# Changing a nanobody's interface with an Acidilobus Jab1/MPN protein

The target was a predicted metalloprotease from Acidilobus containing a Jab1/MPN domain.

Target sequence: MRSLVIGRGLAEHLRMLSMGRSEETGLCLGIGNRVLALEPAENVLRSPTEFMANPLDIVAGYAVAENLGVEVVALYHTHPGGLPVPSDKDAEGMRLWPLPWIIASRSGLRAWVLSNDAPEEIAIEIV

Starting nanobody, numbered sequentially along the chain: QVQLQESGGGLVQAGGSLRLSCAASGRAISDFAVGWFRQAPGKEREFVTAIFGSRGITNYADSVKGRFTISRDNAKNTAYLQMNSLKPEDTAVYYCAGVDGRLDSSGKMRLYWGQGTQVTVSS

This is the structural model for those sequences.
Amino acid sequence: MRSLVIGRGLAEHLRMLSMGRSEETGLCLGIGNRVLALEPAENVLRSPTEFMANPLDIVAGYAVAENLGVEVVALYHTHPGGLPVPSDKDAEGMRLWPLPWIIASRSGLRAWVLSNDAPEEIAIEIV
Amino acid sequence: QVQLQESGGGLVQAGGSLRLSCAASGRAISDFAVGWFRQAPGKEREFVTAIFGSRGITNYADSVKGRFTISRDNAKNTAYLQMNSLKPEDTAVYYCAGVDGRLDSSGKMRLYWGQGTQVTVSS
């Protein structure tokens, strides 16, 4: 079973981002399954397939990770006023970018992977 | 083993055109978010363009919009960068880069770089 590990301070930061006025998104940088930093991506497109397929943010974010000597371990996405559950549009984006996704909302953080072409929740450990 | 190999660089006069190629091996080119970066002497490597997905979604840096076009040919397992109306400021080493859209055994998508190809635009 796949899981992610994230520090309490960073998890709180994601929760605070989810309480803002607009959706926030980006890459989770780290080592192994541990998230160590966030690399924000510009959310210029409102569709997960258009945003998640904006190659500037994704390819550039991987280049940032390499320069820092870390890896991209997940994507993050916030749902202001929503639930930490993938929408149908999020699921479309997960098919294009099949690494784990952390979805944050006011109610908390939940992590998801694509399994049999559908989102499946995985454990997220806050340490 | 996954590799990306650039070709097509060279010397060209301003206003001219070049076509760069990025041949993939070890994986299908359609499995990558494929992009081009360039690095001029004394400058940081900068993003130029990328293409991904079955629909071929693209994005371009502002400095190249309308002059450069990214495309791919899945049968030849190759991505292309068509560079038109070249300017001296386009002079750089051009690198093909790809983020593999399939997860490795650790559940990660990996970034791969080509070795680079020199483009020199003379006035």

All structures and binding outcomes described here were computed, and none was checked by experiment.

## 1. Variant S54P

The first change, S54P, replaced a serine in the binder's CDR2 that had no consistent contact with the target. Predicted binding was improved over the starting design, and the change was carried forward.

The proline only grazed target L96. So light a contact suggests that the benefit came from the loop itself: proline restricts backbone rotation and may have held CDR2 in a suitable shape.

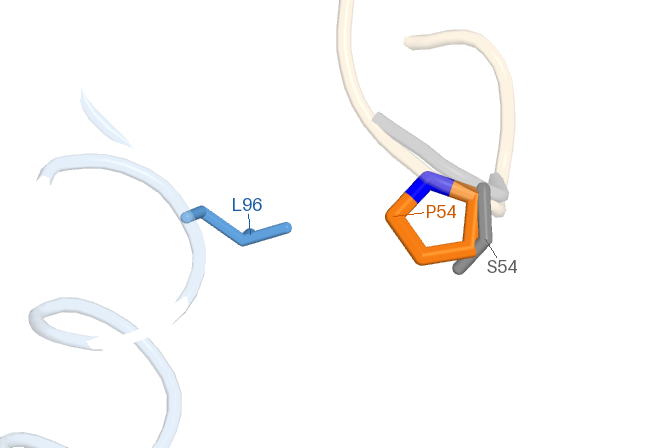
S54P near target L96, with the old binder laid onto the new pose, the old side chain in gray, the new one in orange and the target in blue. Throughout, dashed lines are the polar contacts of just the one model drawn; the description keeps to bonds found in a majority of the models.

## 2. Variant A50F+K108R

This variant changed binder A50 in CDR2, which rested against target P55, and K108 in CDR3, which formed a salt bridge with target E71 and touched V73. It was a far poorer predicted binder than the best design so far and was discarded.

The model could not place it reliably on the target. Phenylalanine may have crowded a space suited to alanine, or arginine may have fitted badly despite keeping the charge. The two effects could not be separated.

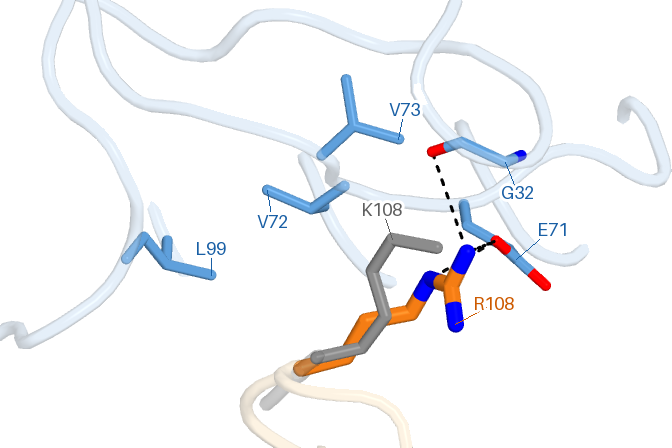
K108R with target G32, E71, V72, V73 and L99.

## 3. Variant F52Y+G101P

Binder F52 in CDR2 lay against target P55, L96 and W97, while G101 in CDR3 just reached target L96 and P98. Together, F52Y+G101P was predicted to diminish binding, so neither change was kept.

Y52 met the same target residues, and P101 contacted target W97. Elsewhere, binder L111 gained contact with target E66, and binder I57 lost target M52. An awkwardly buried hydroxyl or a constrained CDR3 backbone could each have been responsible.

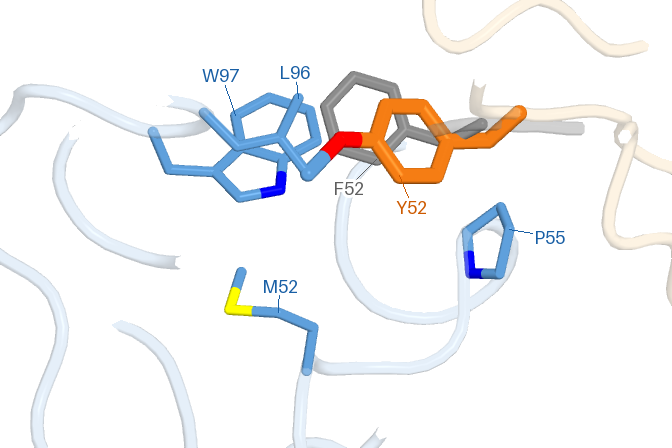
F52Y with target M52, P55, L96 and W97.

## 4. Variant R55D

R55D reversed the charge of a CDR2 residue that made no lasting contact with the target. Predicted binding was reduced, and the arginine stayed.

The aspartate also lacked a regular partner. Binder L111 picked up target A63, while binder N59 lost its packing against target L56. These indirect shifts did not clearly explain the result.

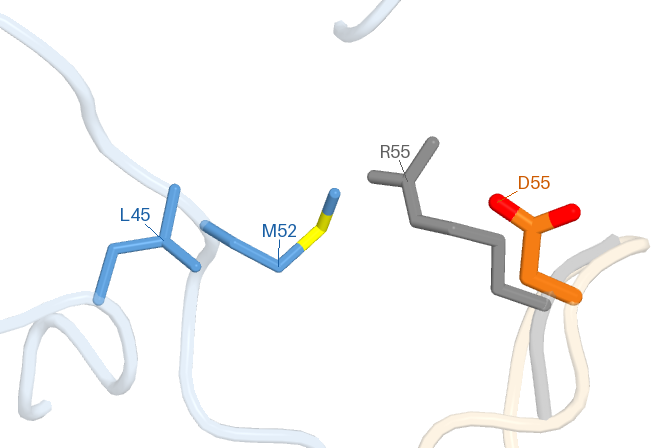
R55D with target L45 and M52.

## 5. Variant L103F

In CDR3, L103F put an aromatic ring in place of a leucine that nestled against the target's loop residues P98 and L99. By the model, this variant was much less likely to bind, and it was dropped.

No dependable binding arrangement emerged. Both side chains are hydrophobic, so the likely problem was shape: a broad, flat ring may not fit where a branched leucine does.

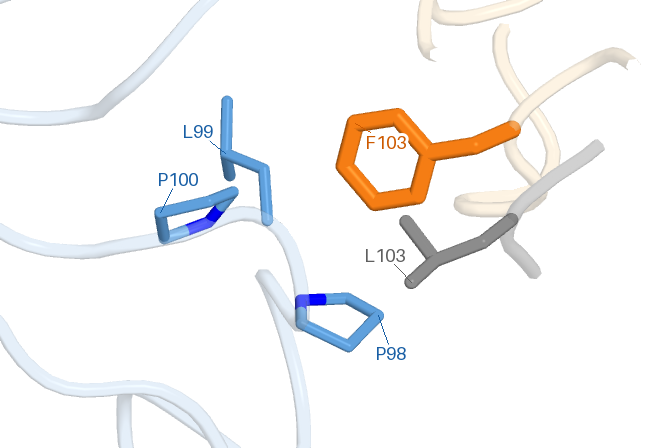
L103F with target P98, L99 and P100, the variant laid onto the earlier design's pose.

## 6. Variant N59I

Binder N59 in CDR2 hydrogen-bonded to target N54 and lay against both N54 and L56. With N59I, predicted binding was greatly reduced, so the asparagine was retained.

The modelled complex was too uncertain for new contacts to be assigned. Isoleucine is similar in size to asparagine, but its side chain cannot form hydrogen bonds, and it probably deprived target N54 of a polar partner.

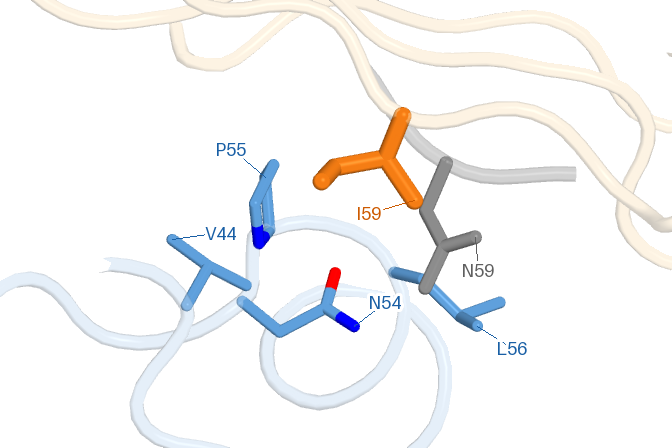
N59I with target V44, N54, P55 and L56.

## 7. Variant G101R

G101R added a long, positively charged side chain to CDR3, where glycine had only brushed target L96 and P98. The change was predicted to boost binding greatly, making S54P+G101R the best design so far.

The arginine donated a hydrogen bond to the backbone of target L96 and leaned against W97. L96 ends a target helix, where exposed carbonyl oxygens tend to favor positive hydrogen-bond donors. This match plausibly explained the gain.

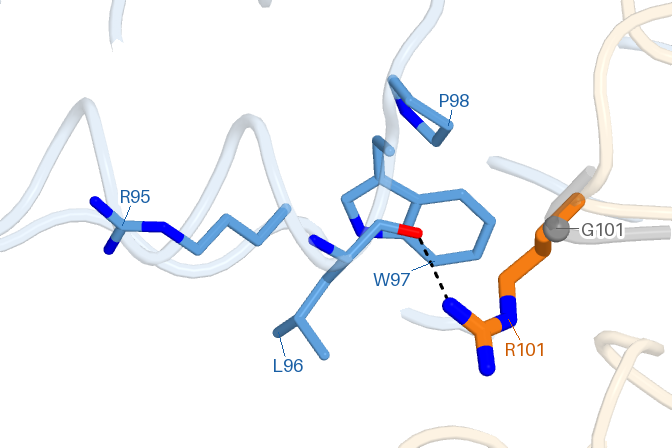
G101R with target R95, L96, W97 and P98.

## 8. Variant L103T

Binder L103 still contacted target P98 and L99 when L103T made this CDR3 side chain shorter and more polar. The result was a poorer predicted binder, which was set aside.

Threonine reached target P98 but not L99, and binder P54 lost its contact with target L96. The smaller residue probably covered this nonpolar patch less completely.

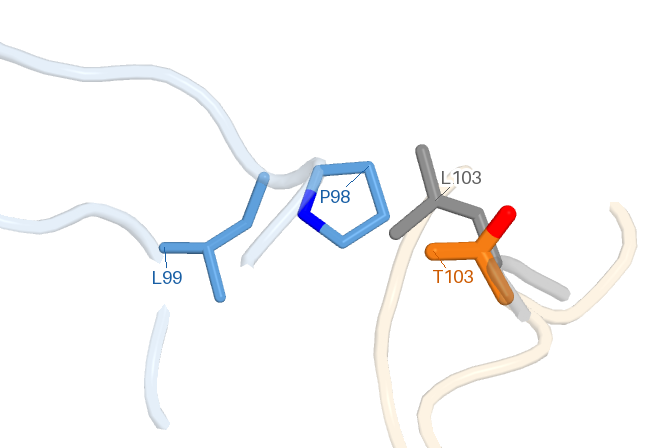
L103T with target P98 and L99.

## 9. Variant L103P

L103P exchanged the same leucine, with its contacts to target P98 and L99, for a compact ring. Predicted binding was reduced, and leucine remained in place.

Like threonine, proline kept only the contact with target P98. Because proline is nonpolar, the shared outcome pointed to insufficient reach, although its backbone constraint may also have mattered.

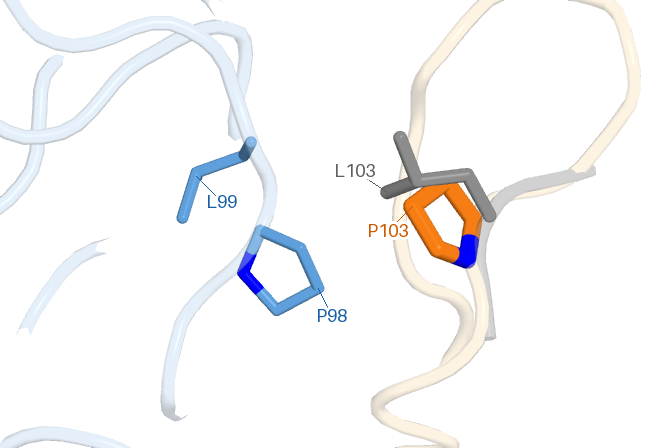
L103P with target P98 and L99.

## 10. Variant S106E

S106E introduced a negative charge at a CDR3 serine with no regular partner on the target. Predicted binding was essentially unchanged, and the change was not adopted.

The glutamate sat near the similarly charged target E71. Binder F47 also lost contact with target V59, as did binder W113 with target A63. These shifts had no evident cost, and water may have screened the repulsion between the acids.

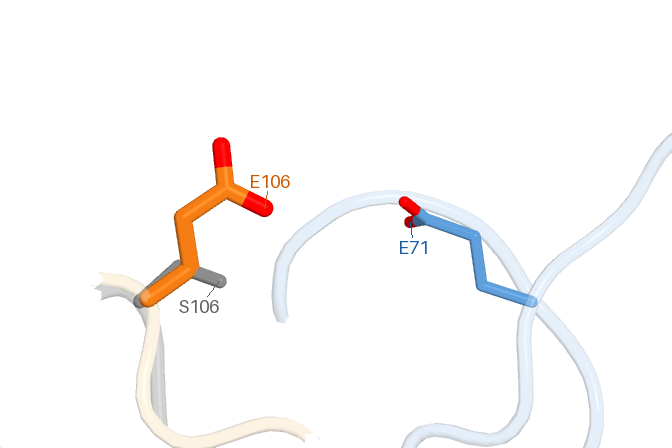
S106E with target E71.

## 11. Variant R101E

R101E reversed the charge of the CDR3 arginine that bonded to the backbone of target L96 and touched W97. This variant was far less likely to bind, by the model, and arginine was kept.

Glutamate made only faint contact with target L96 and P98, although binder K108 gained contact with target V73. A carboxylate cannot donate a hydrogen bond to a carbonyl, so the result supported the inference that this helix end favors a positive donor.

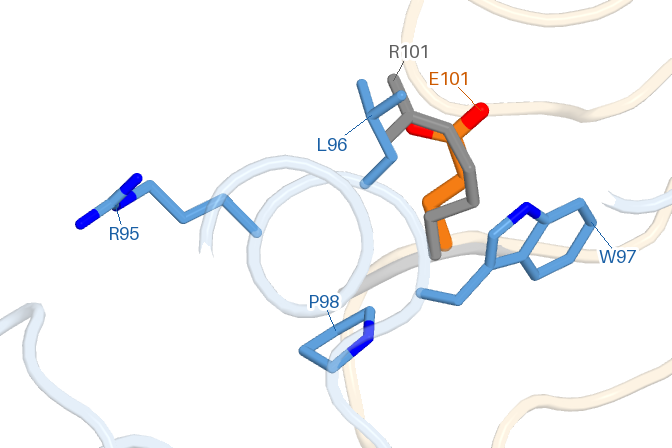
R101E with target R95, L96, W97 and P98.

## 12. Variant F52V+G107Y

F52V shrank the CDR2 residue that met target P55, L96 and W97, while G107Y enlarged a CDR3 residue that skimmed target P100. Predicted binding was improved, and both changes joined S54P+G101R in the best design so far.

Valine kept the phenylalanine's partners, and tyrosine lay against target R2 and P100. Binder F37, N59 and K108 gained contacts with target A60, P55 and V73, respectively, while binder F47, P54 and N59 lost those with target V59, L96 and L56.

The smaller valine may have let the interface settle differently, or the tyrosine may have added useful surface. This variant alone could not assign the credit.

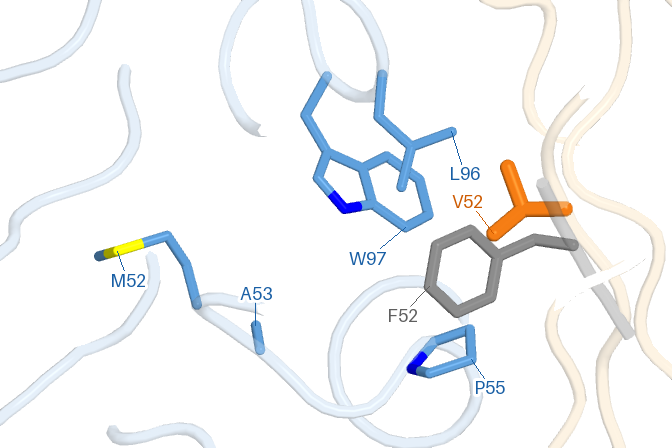
F52V with target M52, A53, P55, L96 and W97.

## 13. Variant S105Y

Binder S105 in CDR3 had no persistent contact with the target. S105Y left predicted binding about the same and was not carried forward.

The tyrosine made only glancing contact with target R2. Most of the ring probably stayed in solvent, where extra bulk would contribute little.

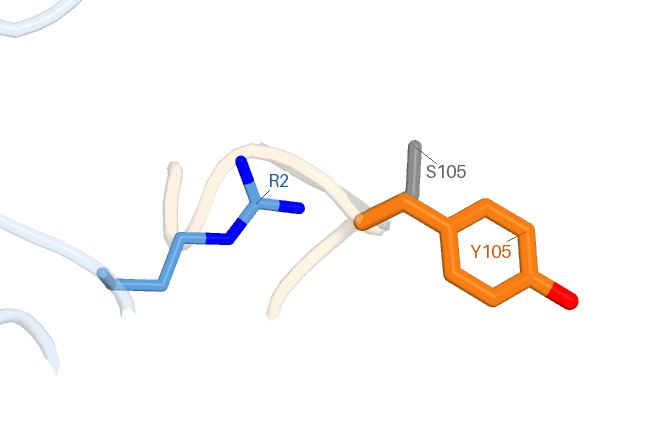
S105Y with target R2.

## 14. Variant R101K

In the best design so far, binder R101 hydrogen-bonded to the backbone of target L96 and now rested on P98. R101K gave neither a better nor a poorer predicted binder, so arginine stayed.

Lysine preserved the hydrogen bond and contacted target L96 and P98. Binder A50 also reached target V59, and binder I57 reached target L96. Set beside R101E, this suggested that a long, positive donor mattered more than arginine's particular shape.

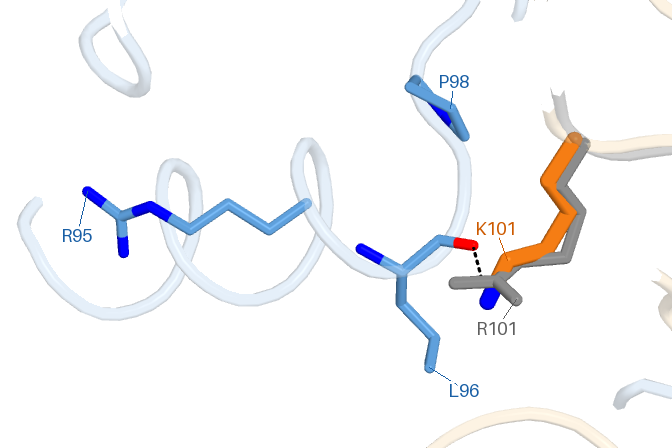
R101K with target R95, L96 and P98.

## 15. Variant Y107Q

Y107Q substituted a flexible amide for the CDR3 ring lying against target R2 and P100. Predicted binding held steady, and the tyrosine was retained.

Glutamine formed no lasting contact with the target, so the ring's contacts appeared dispensable. This hinted that F52V had driven the gain in variant 12, although simply replacing glycine at binder position 107 could also have helped.

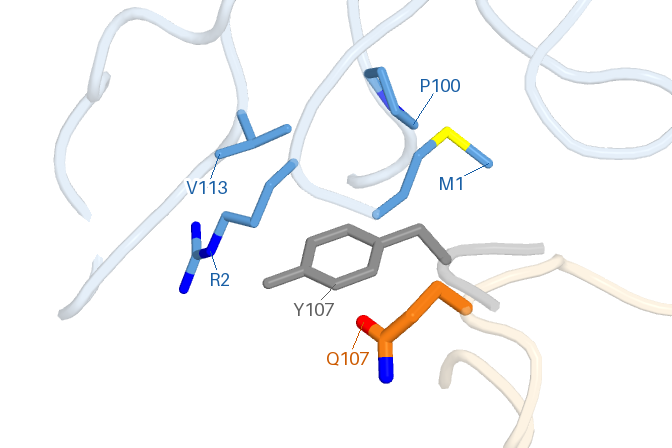
Y107Q with target M1, R2, P100 and V113.

## 16. Variant G53V

G53V added a branched side chain to a CDR2 glycine that lightly touched target L96. The change was predicted to diminish binding and was discarded.

Valine found no stable partner. Binder R55 and M109 gained contacts with target L96 and W97, respectively, while binder N59 lost target P55. Next to binder P54, glycine may have allowed a backbone turn that valine adopts less readily.

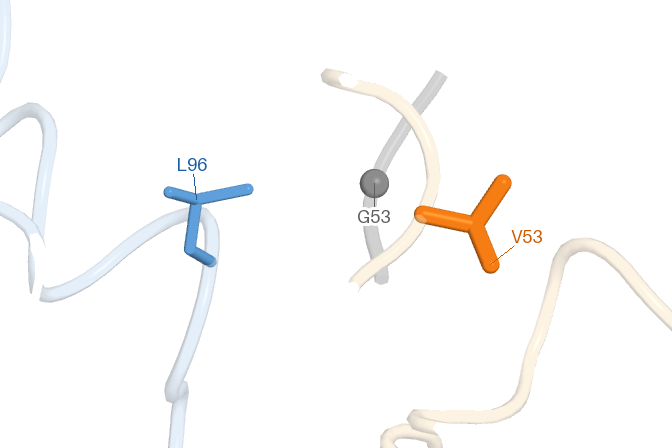
G53V with target L96.

## 17. Variant Y107V

Y107V put a small hydrophobic residue in place of the CDR3 tyrosine that contacted target R2 and P100. By the model, the variant was about as likely to bind as the best design so far, which therefore stood.

Valine touched target M1 and P100, and binder A50 gained contact with target V59. With tyrosine, glutamine and valine faring alike, binder position 107 seemed tolerant of quite different chemistry.

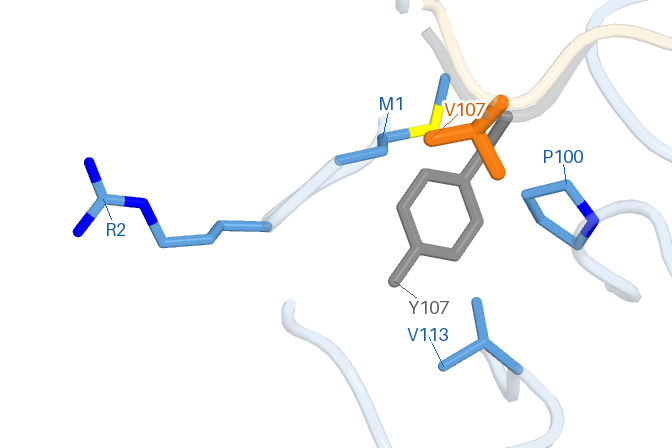
Y107V with target M1, R2, P100 and V113.

## The final design and what the predictions favored

The best design overall carried F52V+S54P+G101R+G107Y. It was a far better predicted binder than the starting nanobody, and its interface was modelled with confidence.

Final sequence: QVQLQESGGGLVQAGGSLRLSCAASGRAISDFAVGWFRQAPGKEREFVTAIVGPRGITNYADSVKGRFTISRDNAKNTAYLQMNSLKPEDTAVYYCAGVDRRLDSSYKMRLYWGQGTQVTVSS

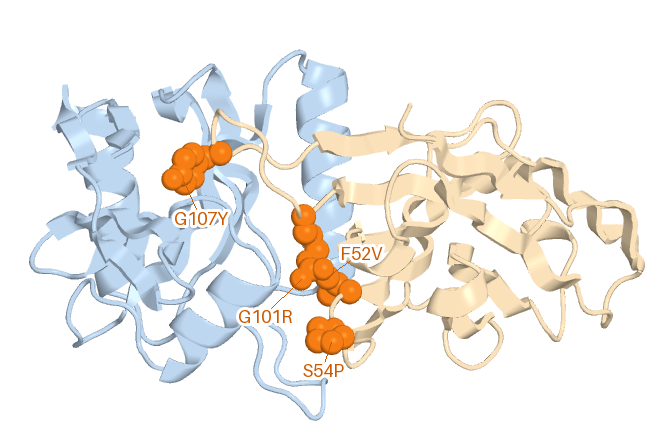
The whole final complex, with the target in pale blue, the binder in pale orange and the side chains that differ from the start as orange spheres.

Much of the modelled interface was nonpolar. Binder F37, F47, A50, V99 and L111 covered the target helix running from P55, while binder A33, V52, L103 and M109 met the target's L96–L99 stretch. Binder W113 hydrogen-bonded to target E66, and binder K108 paired with target E71 and the backbone of G32. Most of these positions were never varied, so their importance was inferred from contacts alone.

The predictions most clearly favored arginine or lysine at binder position 101 for the backbone of target L96, leucine at 103 to span target P98 and L99, and asparagine at 59 to hydrogen-bond with target N54. In CDR2 they also favored G53, P54 and R55, with valine sufficient at 52. Binder positions 105, 106 and 107 tolerated the replacements tried.

The changes to avoid, by these predictions, were an acid at binder position 101 or 55, an aromatic or shorter residue at 103, and a branched hydrophobic residue at 53 or 59, along with the pairs A50F+K108R and F52Y+G101P. Overall, the modelled target favored closely fitted nonpolar side chains supported by well-placed hydrogen bonds.